The target was the mobilization protein from the Terrabacteria group: MDQGRSQDNKGLENERRINHLVNLVERSTRTERHLEEHSDISSSENIEHAKQVQRERKDQIENLKNIIAYGDNNSKEKHMKNTEKRFLYAEGYLNNNAHRMDNETFKNAKEKQEHRKEQLDSYR

The starting antibody Fv, numbered sequentially along each chain, was: VH: QVQLVQSGAEVKKPGASVKVSCKASGYTYTVNAIHWVRQAPGQGLEWVGWILPNVEIIVYAQKFRGRVTMTRDTSISTAYMELSRLRSDDTAVYYCARMLYIDGRLAFALDPWGRGTLVTVSS VL: QAVLTQPPSVSGAPGQRVTISCTGSSSNIGGGYAVHWYQQLPGTAPKLLIYENNKRPSGVPDRFSGSKSGTSASLAITGLQAEDEADYYCQSTGSGGTHTVFGGGTQLTVL

The two are predicted to dock like this:
Amino acid sequence: MDQGRSQDNKGLENERRINHLVNLVERSTRTERHLEEHSDISSSENIEHAKQVQRERKDQIENLKNIIAYGDNNSKEKHMKNTEKRFLYAEGYLNNNAHRMDNETFKNAKEKQEHRKEQLDSYR
Amino acid sequence: QVQLVQSGAEVKKPGASVKVSCKASGYTYTVNAIHWVRQAPGQGLEWVGWILPNVEIIVYAQKFRGRVTMTRDTSISTAYMELSRLRSDDTAVYYCARMLYIDGRLAFALDPWGRGTLVTVSS
Amino acid sequence: QAVLTQPPSVSGAPGQRVTISCTGSSSNIGGGYAVHWYQQLPGTAPKLLIYENNKRPSGVPDRFSGSKSGTSASLAITGLQAEDEADYYCQSTGSGGTHTVFGGGTQLTVL
């Protein structure tokens, strides 16, 4: 009986990742079709929320593709470091320049920072 | 029921390239992992690689890297394998096979298989 | 060379039981990867016989069974019949989880 405790499970993680990737692609395709079919009758808040979810799914898809194709330590670590760099730069910029930004630009920048923080938290 | 229909036999000279096709027929789940496996005359099965067409992930066996290219055309449900710089020891039947999808997930067995494409490389 | 080791041939009389071994390493079967089995009748493509160690797809008789322990797997055929004369291959996943590995094949002769 295979119990798993005496075996390296790193390769089994890739089999799970392949299945997860298949699921994400299916969801992304369904949501993209839904947006194409219903964007003219949905509220602007619902449309923007759906677009944000699709962007995050596309990021997850790309991360999984890199892990499956190239191994997880290089692409995951690189993506995390790039996201952290962007987060820190934009946080400093906002701290120094928010008083000179129009409301829409400030709001969009804060939303991007919230998404980056969520991504960084997901790596932990 | 999904069936895999492969292109016909090919005769090639050393140094040429061959492109084998594998068309899925049926109205089934759109994410298909397609493997390519070859079998030289009187020999066993040798894995060439796999492609996950919807996300364009491709994994090649190390022996074939640099000589094999796997592609796909999702509008016609067809996967392709191209092998370049052919040698006489590339003579084989080339099978495509689908990764088994069952109970809402991929099980990493191969089912179904195509009938194979004989590629003969001779001077 | 095949990554998984199978005996080149086995034989049995009608009605008997035969087993075919498939031996790997900690890099494949011993890493926890499932083992799958294929039957290849002469002149035909391989056909899935057993998946995920011991599961039979629809249409495969229950006299075919599989097991896995440690770095090895085994296919058992009971009630051997003449039509079982074929080549049998095991398959698993290689180190890193993205590569497929096959056994070298076993020719079963029914005496």

All structures and binding outcomes described here were computed, and none was measured.

## Variant 1: a proline and a tryptophan

Heavy-chain L to P at position 106 (CDR-H3) and light-chain Y to W at position 33 (CDR-L1) reduced predicted binding. Neither antibody could be placed reliably on the target, so contacts offered no explanation. The start remained the reference, the best design so far.

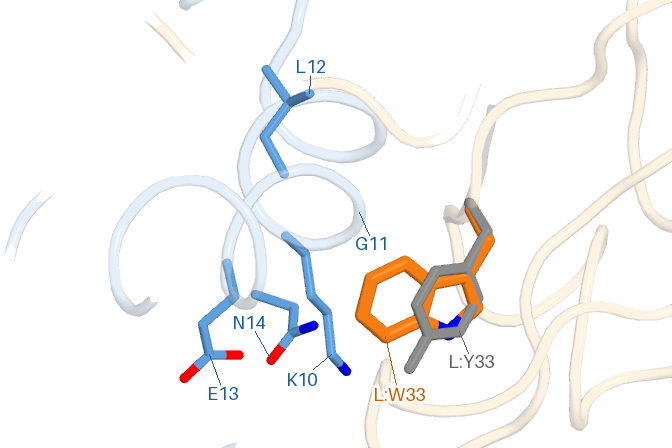
Light-chain Y to W at position 33 is overlaid near target K10 to N14, with the old side chain gray, the new orange and the target blue. In every panel, a dashed line is a polar contact in that particular model; the description keeps to bonds found in a majority of the models.

## Variant 2: an arginine and a leucine

With heavy-chain Y to R at position 29 (CDR-H1) and I to L at position 57 (CDR-H2), predicted binding improved. A credible pose emerged, in which the positive arginine formed a salt bridge with target E26 and the leucine made hydrophobic contact with target I68. Either could have been responsible, and both entered the reference.

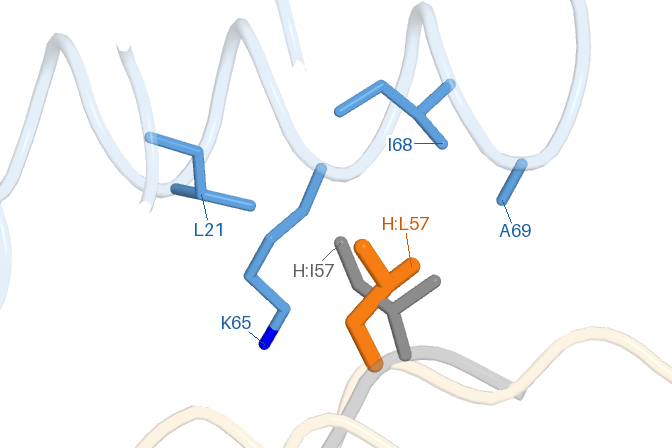
Heavy-chain I to L at position 57 is shown with target L21, K65, I68 and A69.

## Variant 3: an added hydroxyl

Heavy-chain F to Y at position 108 (CDR-H3) was expected to hurt and was dropped. Both rings lay against target E15 and I18, although heavy-chain T30 lost contact with target T29. Tyrosine adds only a hydroxyl, which may have been costly to bury without a hydrogen-bond partner.

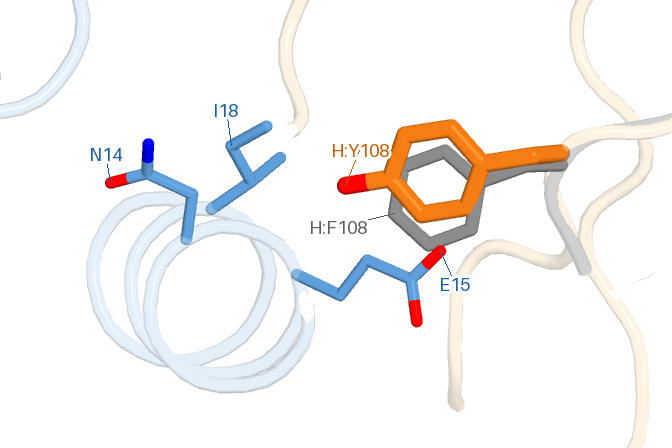
Heavy-chain F to Y at position 108 is overlaid beside target N14, E15 and I18.

## Variant 4: a tyrosine and an alanine

Heavy-chain R to Y at position 29 and light-chain G to A at position 32 (CDR-L1) reduced predicted binding, leaving the reference in place. Tyrosine gave up the salt bridge to target E26 and found no stable partner, while alanine merely grazed target D8 and L12. Packing against target E15, N19 and T29 was also lost elsewhere.

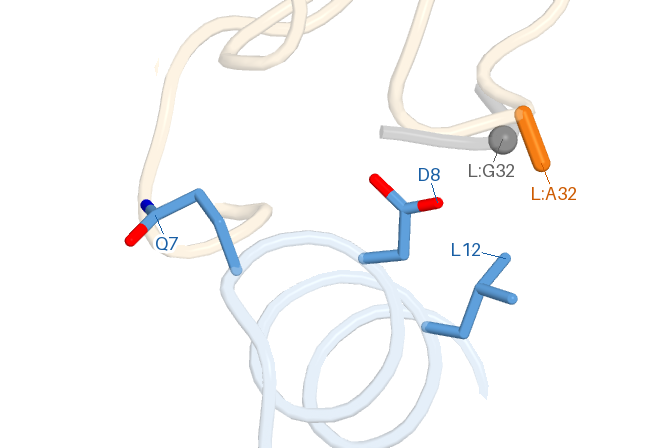
Light-chain G to A at position 32 appears with target Q7, D8 and L12.

## Variant 5: an arginine and a histidine

Heavy-chain D to R at position 103 (CDR-H3) and light-chain Y to H at position 33 were together expected to help, and both were carried forward. Heavy-chain position 103 made no lasting target contact in either form.

The tyrosine had rested on target G11, L12 and E15 and hydrogen-bonded to the G11 backbone. Histidine kept that packing but hydrogen-bonded to target D8 and E15 instead. Its small polar ring plausibly suited these acidic neighbors, though its effect was not isolated.

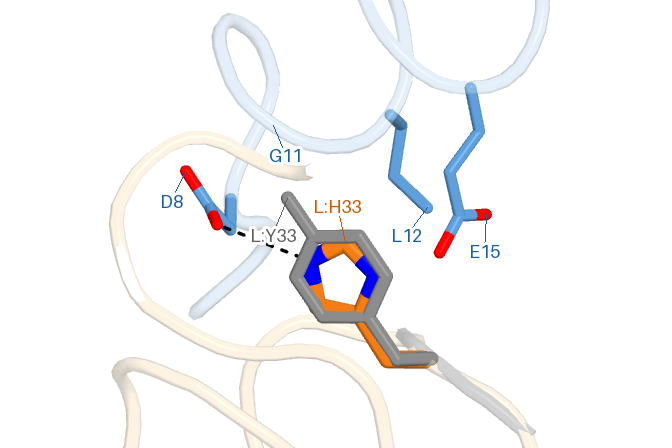
Light-chain Y to H at position 33 is overlaid among target D8, G11, L12 and E15.

## Variant 6: a tyrosine and a leucine

After heavy-chain R to Y at position 29 and light-chain G to L at position 96 (CDR-L3), predicted binding was reduced, so neither was kept. Leucine preserved glycine's backbone hydrogen bond to target N14 and added nothing. The bridge to target E26 vanished again, as did heavy-chain T30's contact with target T29 and heavy-chain L57's with target K65.

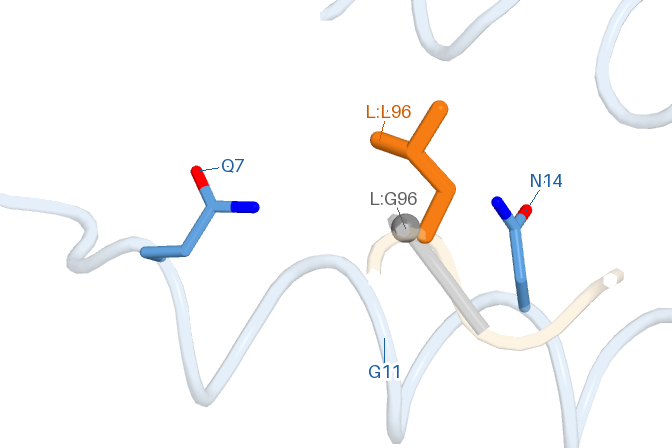
Light-chain G to L at position 96 is shown near target Q7, G11 and N14.

## Variant 7: two beta-branched side chains

Heavy-chain L to I at position 57 and light-chain T to V at position 98 (CDR-L3) were expected to hurt, and the reference stood. Leucine had covered target K65, I68 and A69, whereas isoleucine, which branches nearer the backbone, met L21 and K65. Threonine's packing against target N14 and I68 became marginal with valine. Both substitutions thus loosened contact with target I68, a possible cause.

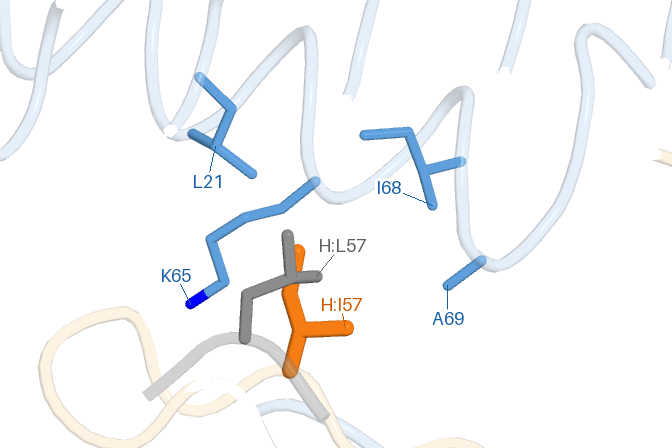
Heavy-chain L to I at position 57 appears with target L21, K65, I68 and A69.

## Variant 8: a glutamine and an isoleucine

Heavy-chain R to Q at position 29 and light-chain G to I at position 30 (CDR-L1) left predicted binding about unchanged and were not adopted. Glycine had only brushed target S6, and neither new residue held a target contact. The bridge to target E26 disappeared without a net penalty, suggesting that its loss alone did not explain variants 4 and 6.

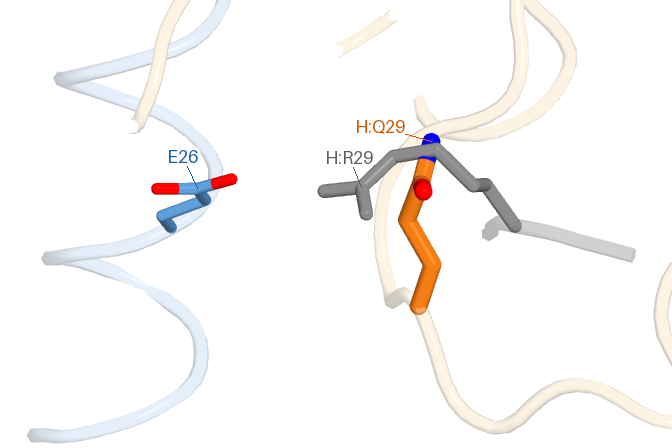
Heavy-chain R to Q at position 29 is shown with target E26.

## Variant 9: an aspartate

Light-chain S to D at position 27 (CDR-L1) made little difference to predicted binding, and the reference stayed. Both residues sat at the interface's edge, scarcely reaching target D8. Elsewhere, the backbone of light-chain G96 gained a hydrogen bond to target D8, while heavy-chain L57 lost target A69.

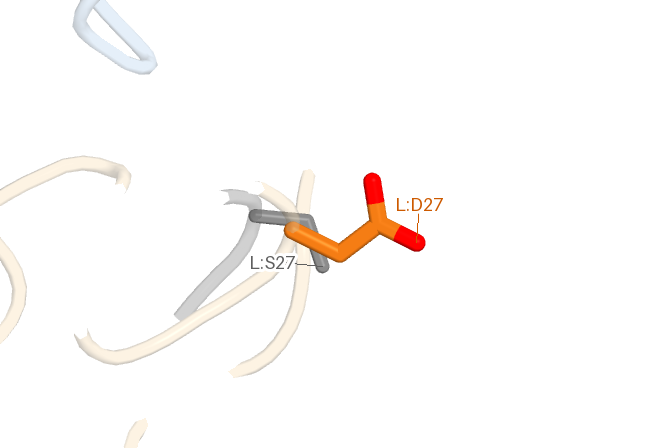
Light-chain S to D at position 27 is shown with no target residue near enough to draw.

## Variant 10: a larger aliphatic side chain

Heavy-chain A to I at position 33 (CDR-H1) improved predicted binding and gave a new reference. Alanine had made no consistent contact, but isoleucine reached target V22, probably filling a hydrophobic gap. Heavy-chain Y101 also gained a hydrogen bond to target N23, and heavy-chain L106 gained packing against target I18, although heavy-chain T30 lost target T29. Because it came alone, this substitution could be credited with the gain.

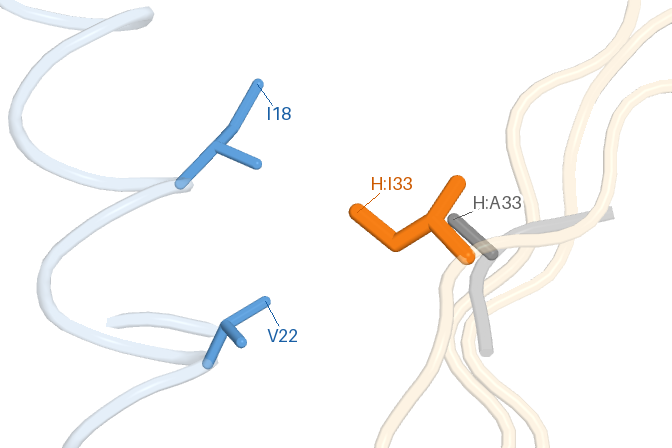
Heavy-chain A to I at position 33 appears beside target I18 and V22.

## Variant 11: an added methyl

Light-chain G to A at position 97 (CDR-L3) was expected to hurt, so glycine stayed. Alanine pressed against target G11, N14 and E15, which glycine had only skimmed. However, heavy-chain W50 stopped packing against target I18, and light-chain T93 against target E15. The methyl may have acted as a wedge, gaining contact at its neighbors' expense.

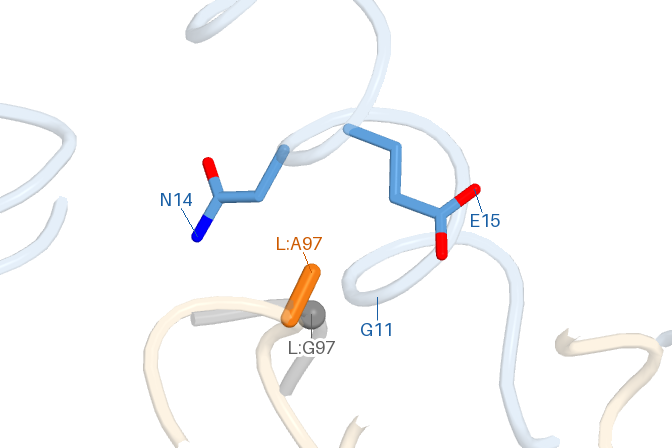
Light-chain G to A at position 97 is shown with target G11, N14 and E15.

## Variant 12: a lysine and an asparagine

With heavy-chain L to K at position 57 and light-chain T to N at position 93 (CDR-L3), predicted binding was essentially unchanged. Lysine's long chain retained target I68, reached L21 and K65, and hydrogen-bonded to the K65 backbone. Asparagine kept threonine's hydrogen bond to target E15 but not its packing. Gains and losses may have cancelled, and neither substitution was retained.

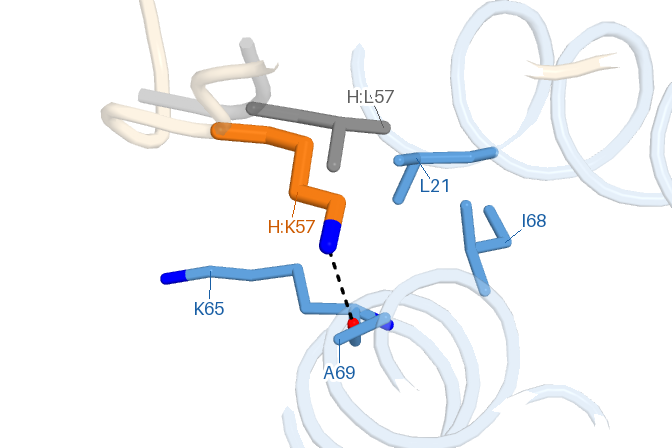
Heavy-chain L to K at position 57 appears among target L21, K65, I68 and A69.

## Variant 13: two substitutions in CDR-H2

Heavy-chain N to L at position 54 and L to F at position 57 left predicted binding about level and were set aside. Position 54 lay against target V25 either way. Phenylalanine kept target I68 and spread onto L21, K65 and A69, while heavy-chain V55 lost its packing against target K65. Broader coverage brought no evident net benefit.

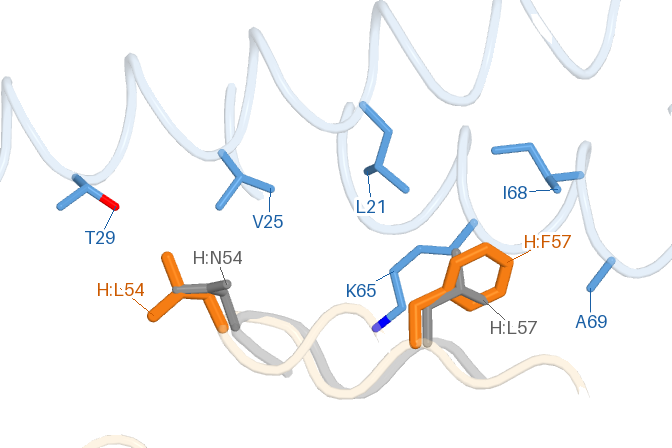
Heavy-chain N to L at position 54 and L to F at position 57 are shown with target L21, V25, T29, K65, I68 and A69.

## Variant 14: two basic side chains

Heavy-chain R to K at position 29 and L to R at position 106 were expected neither to help nor to hurt, and the reference held. Lysine lost the bridge to target E26, but the new arginine formed its own and took over the hydrogen bond to target N23 from heavy-chain Y101. It kept target V22 while surrendering leucine's contacts with I18 and N19, apparently an even trade.

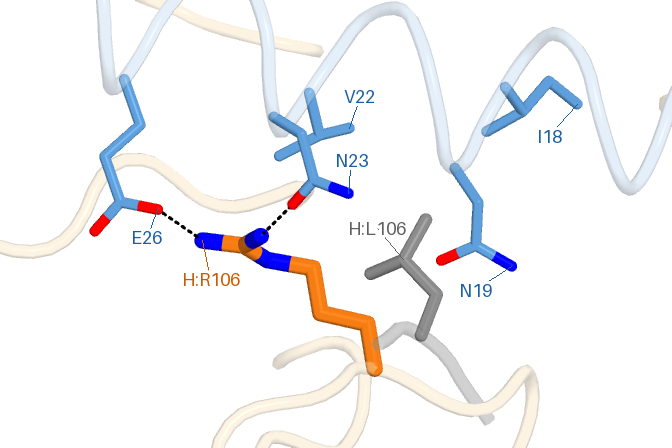
Heavy-chain L to R at position 106 appears with target I18, N19, V22, N23 and E26.

## Variant 15: a histidine and a glutamate

Following heavy-chain R to H at position 29 and V to E at position 55 (CDR-H2), predicted binding was about unchanged, and neither was kept. Histidine touched target E26 without a salt bridge. Glutamate preserved valine's contacts, reached target I61 and formed a salt bridge with K65, but repulsion from nearby target E62 may have offset this.

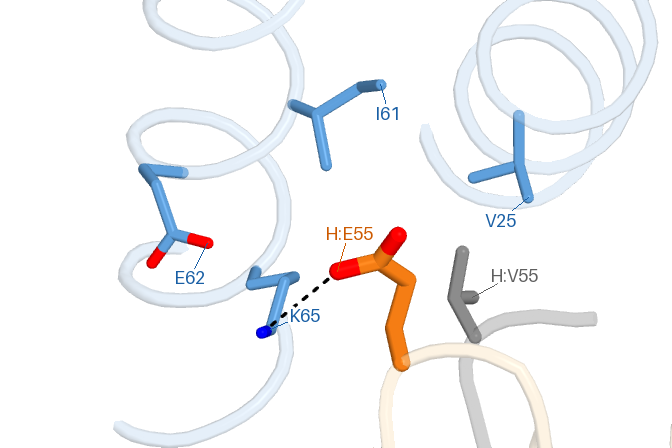
Heavy-chain V to E at position 55 is shown among target V25, I61, E62 and K65.

## Variant 16: a glutamate and an asparagine

Heavy-chain N to E at position 54 and light-chain G to N at position 96 had no clear effect on predicted binding, so the reference remained. The contacts were equally static: the first position still met target V25, and the second still bonded to target N14 through its backbone.

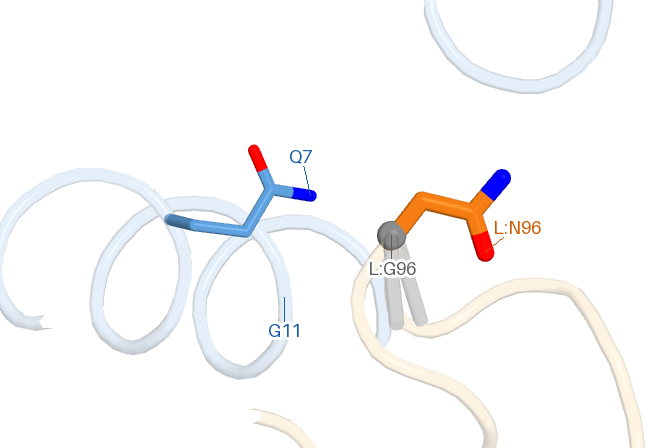
Light-chain G to N at position 96 appears near target Q7 and G11.

## Variant 17: a tryptophan and a serine

Heavy-chain I to W at position 33 and F to S at position 108 greatly reduced predicted binding. Tryptophan reached target I18 as well as V22, but serine lost phenylalanine's packing against target E15 and I18. The pose shifted, and heavy-chain W50, L52 and L106 lost packing against target I18, V22 and N19, respectively. Crowding at one site, a cavity at the other, or both could have been responsible.

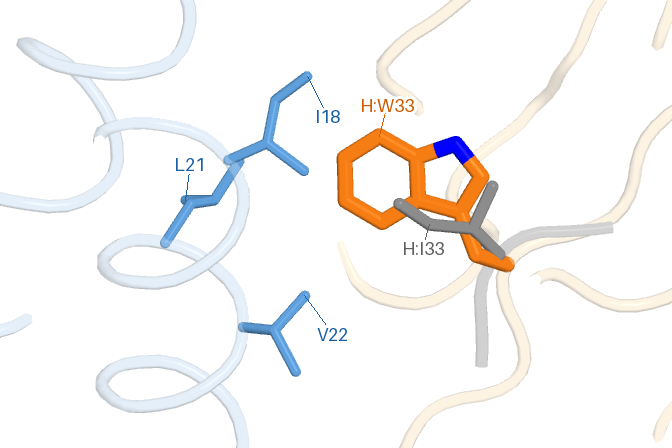
Heavy-chain I to W at position 33 is shown with target I18, L21 and V22.

## The final design

Variant 10 was best overall, with predicted binding far improved over the start and an interface modelled with moderate confidence. It carried heavy-chain R29, I33, L57 and R103 and light-chain H33: VH: QVQLVQSGAEVKKPGASVKVSCKASGYTRTVNIIHWVRQAPGQGLEWVGWILPNVELIVYAQKFRGRVTMTRDTSISTAYMELSRLRSDDTAVYYCARMLYIRGRLAFALDPWGRGTLVTVSS VL: QAVLTQPPSVSGAPGQRVTISCTGSSSNIGGGHAVHWYQQLPGTAPKLLIYENNKRPSGVPDRFSGSKSGTSASLAITGLQAEDEADYYCQSTGSGGTHTVFGGGTQLTVL

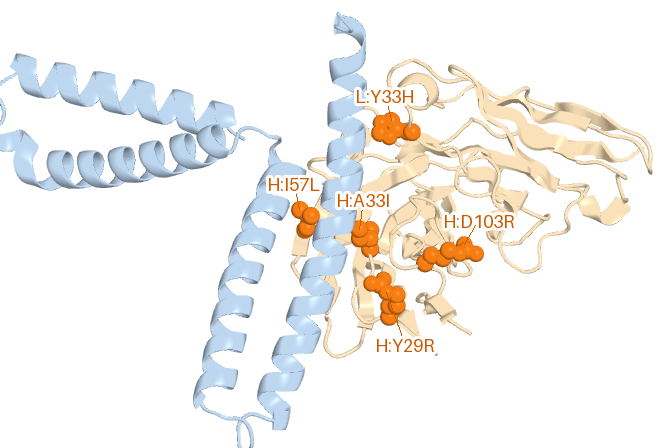
The final complex is shown with the target pale blue, the binder pale orange and side chains differing from the start as orange spheres.

The predictions favored hydrophobic packing over target I18, L21, V22, V25 and I68, supplied mainly by heavy-chain V31, I33, W50, L52, V55, L57, L106 and F108. The clearest heavy-chain preferences were isoleucine over alanine at position 33 and phenylalanine over tyrosine at 108. Paired substitutions suggested that position 57 should reach target I68, as leucine, lysine and phenylalanine did.

Around this core, the favored design used polar partners: light-chain H33 and T93 for target E15, the light-chain G96 backbone for target N14, and heavy-chain Y101 for target N23. Heavy-chain R29 paired with target E26 but appeared replaceable, as did heavy-chain N54.

The predictions argued against adding even a methyl at light-chain G97. Less certainly, since these came in pairs, they disfavored heavy-chain tyrosine at 29, isoleucine at 57 and especially tryptophan at 33 combined with serine at 108.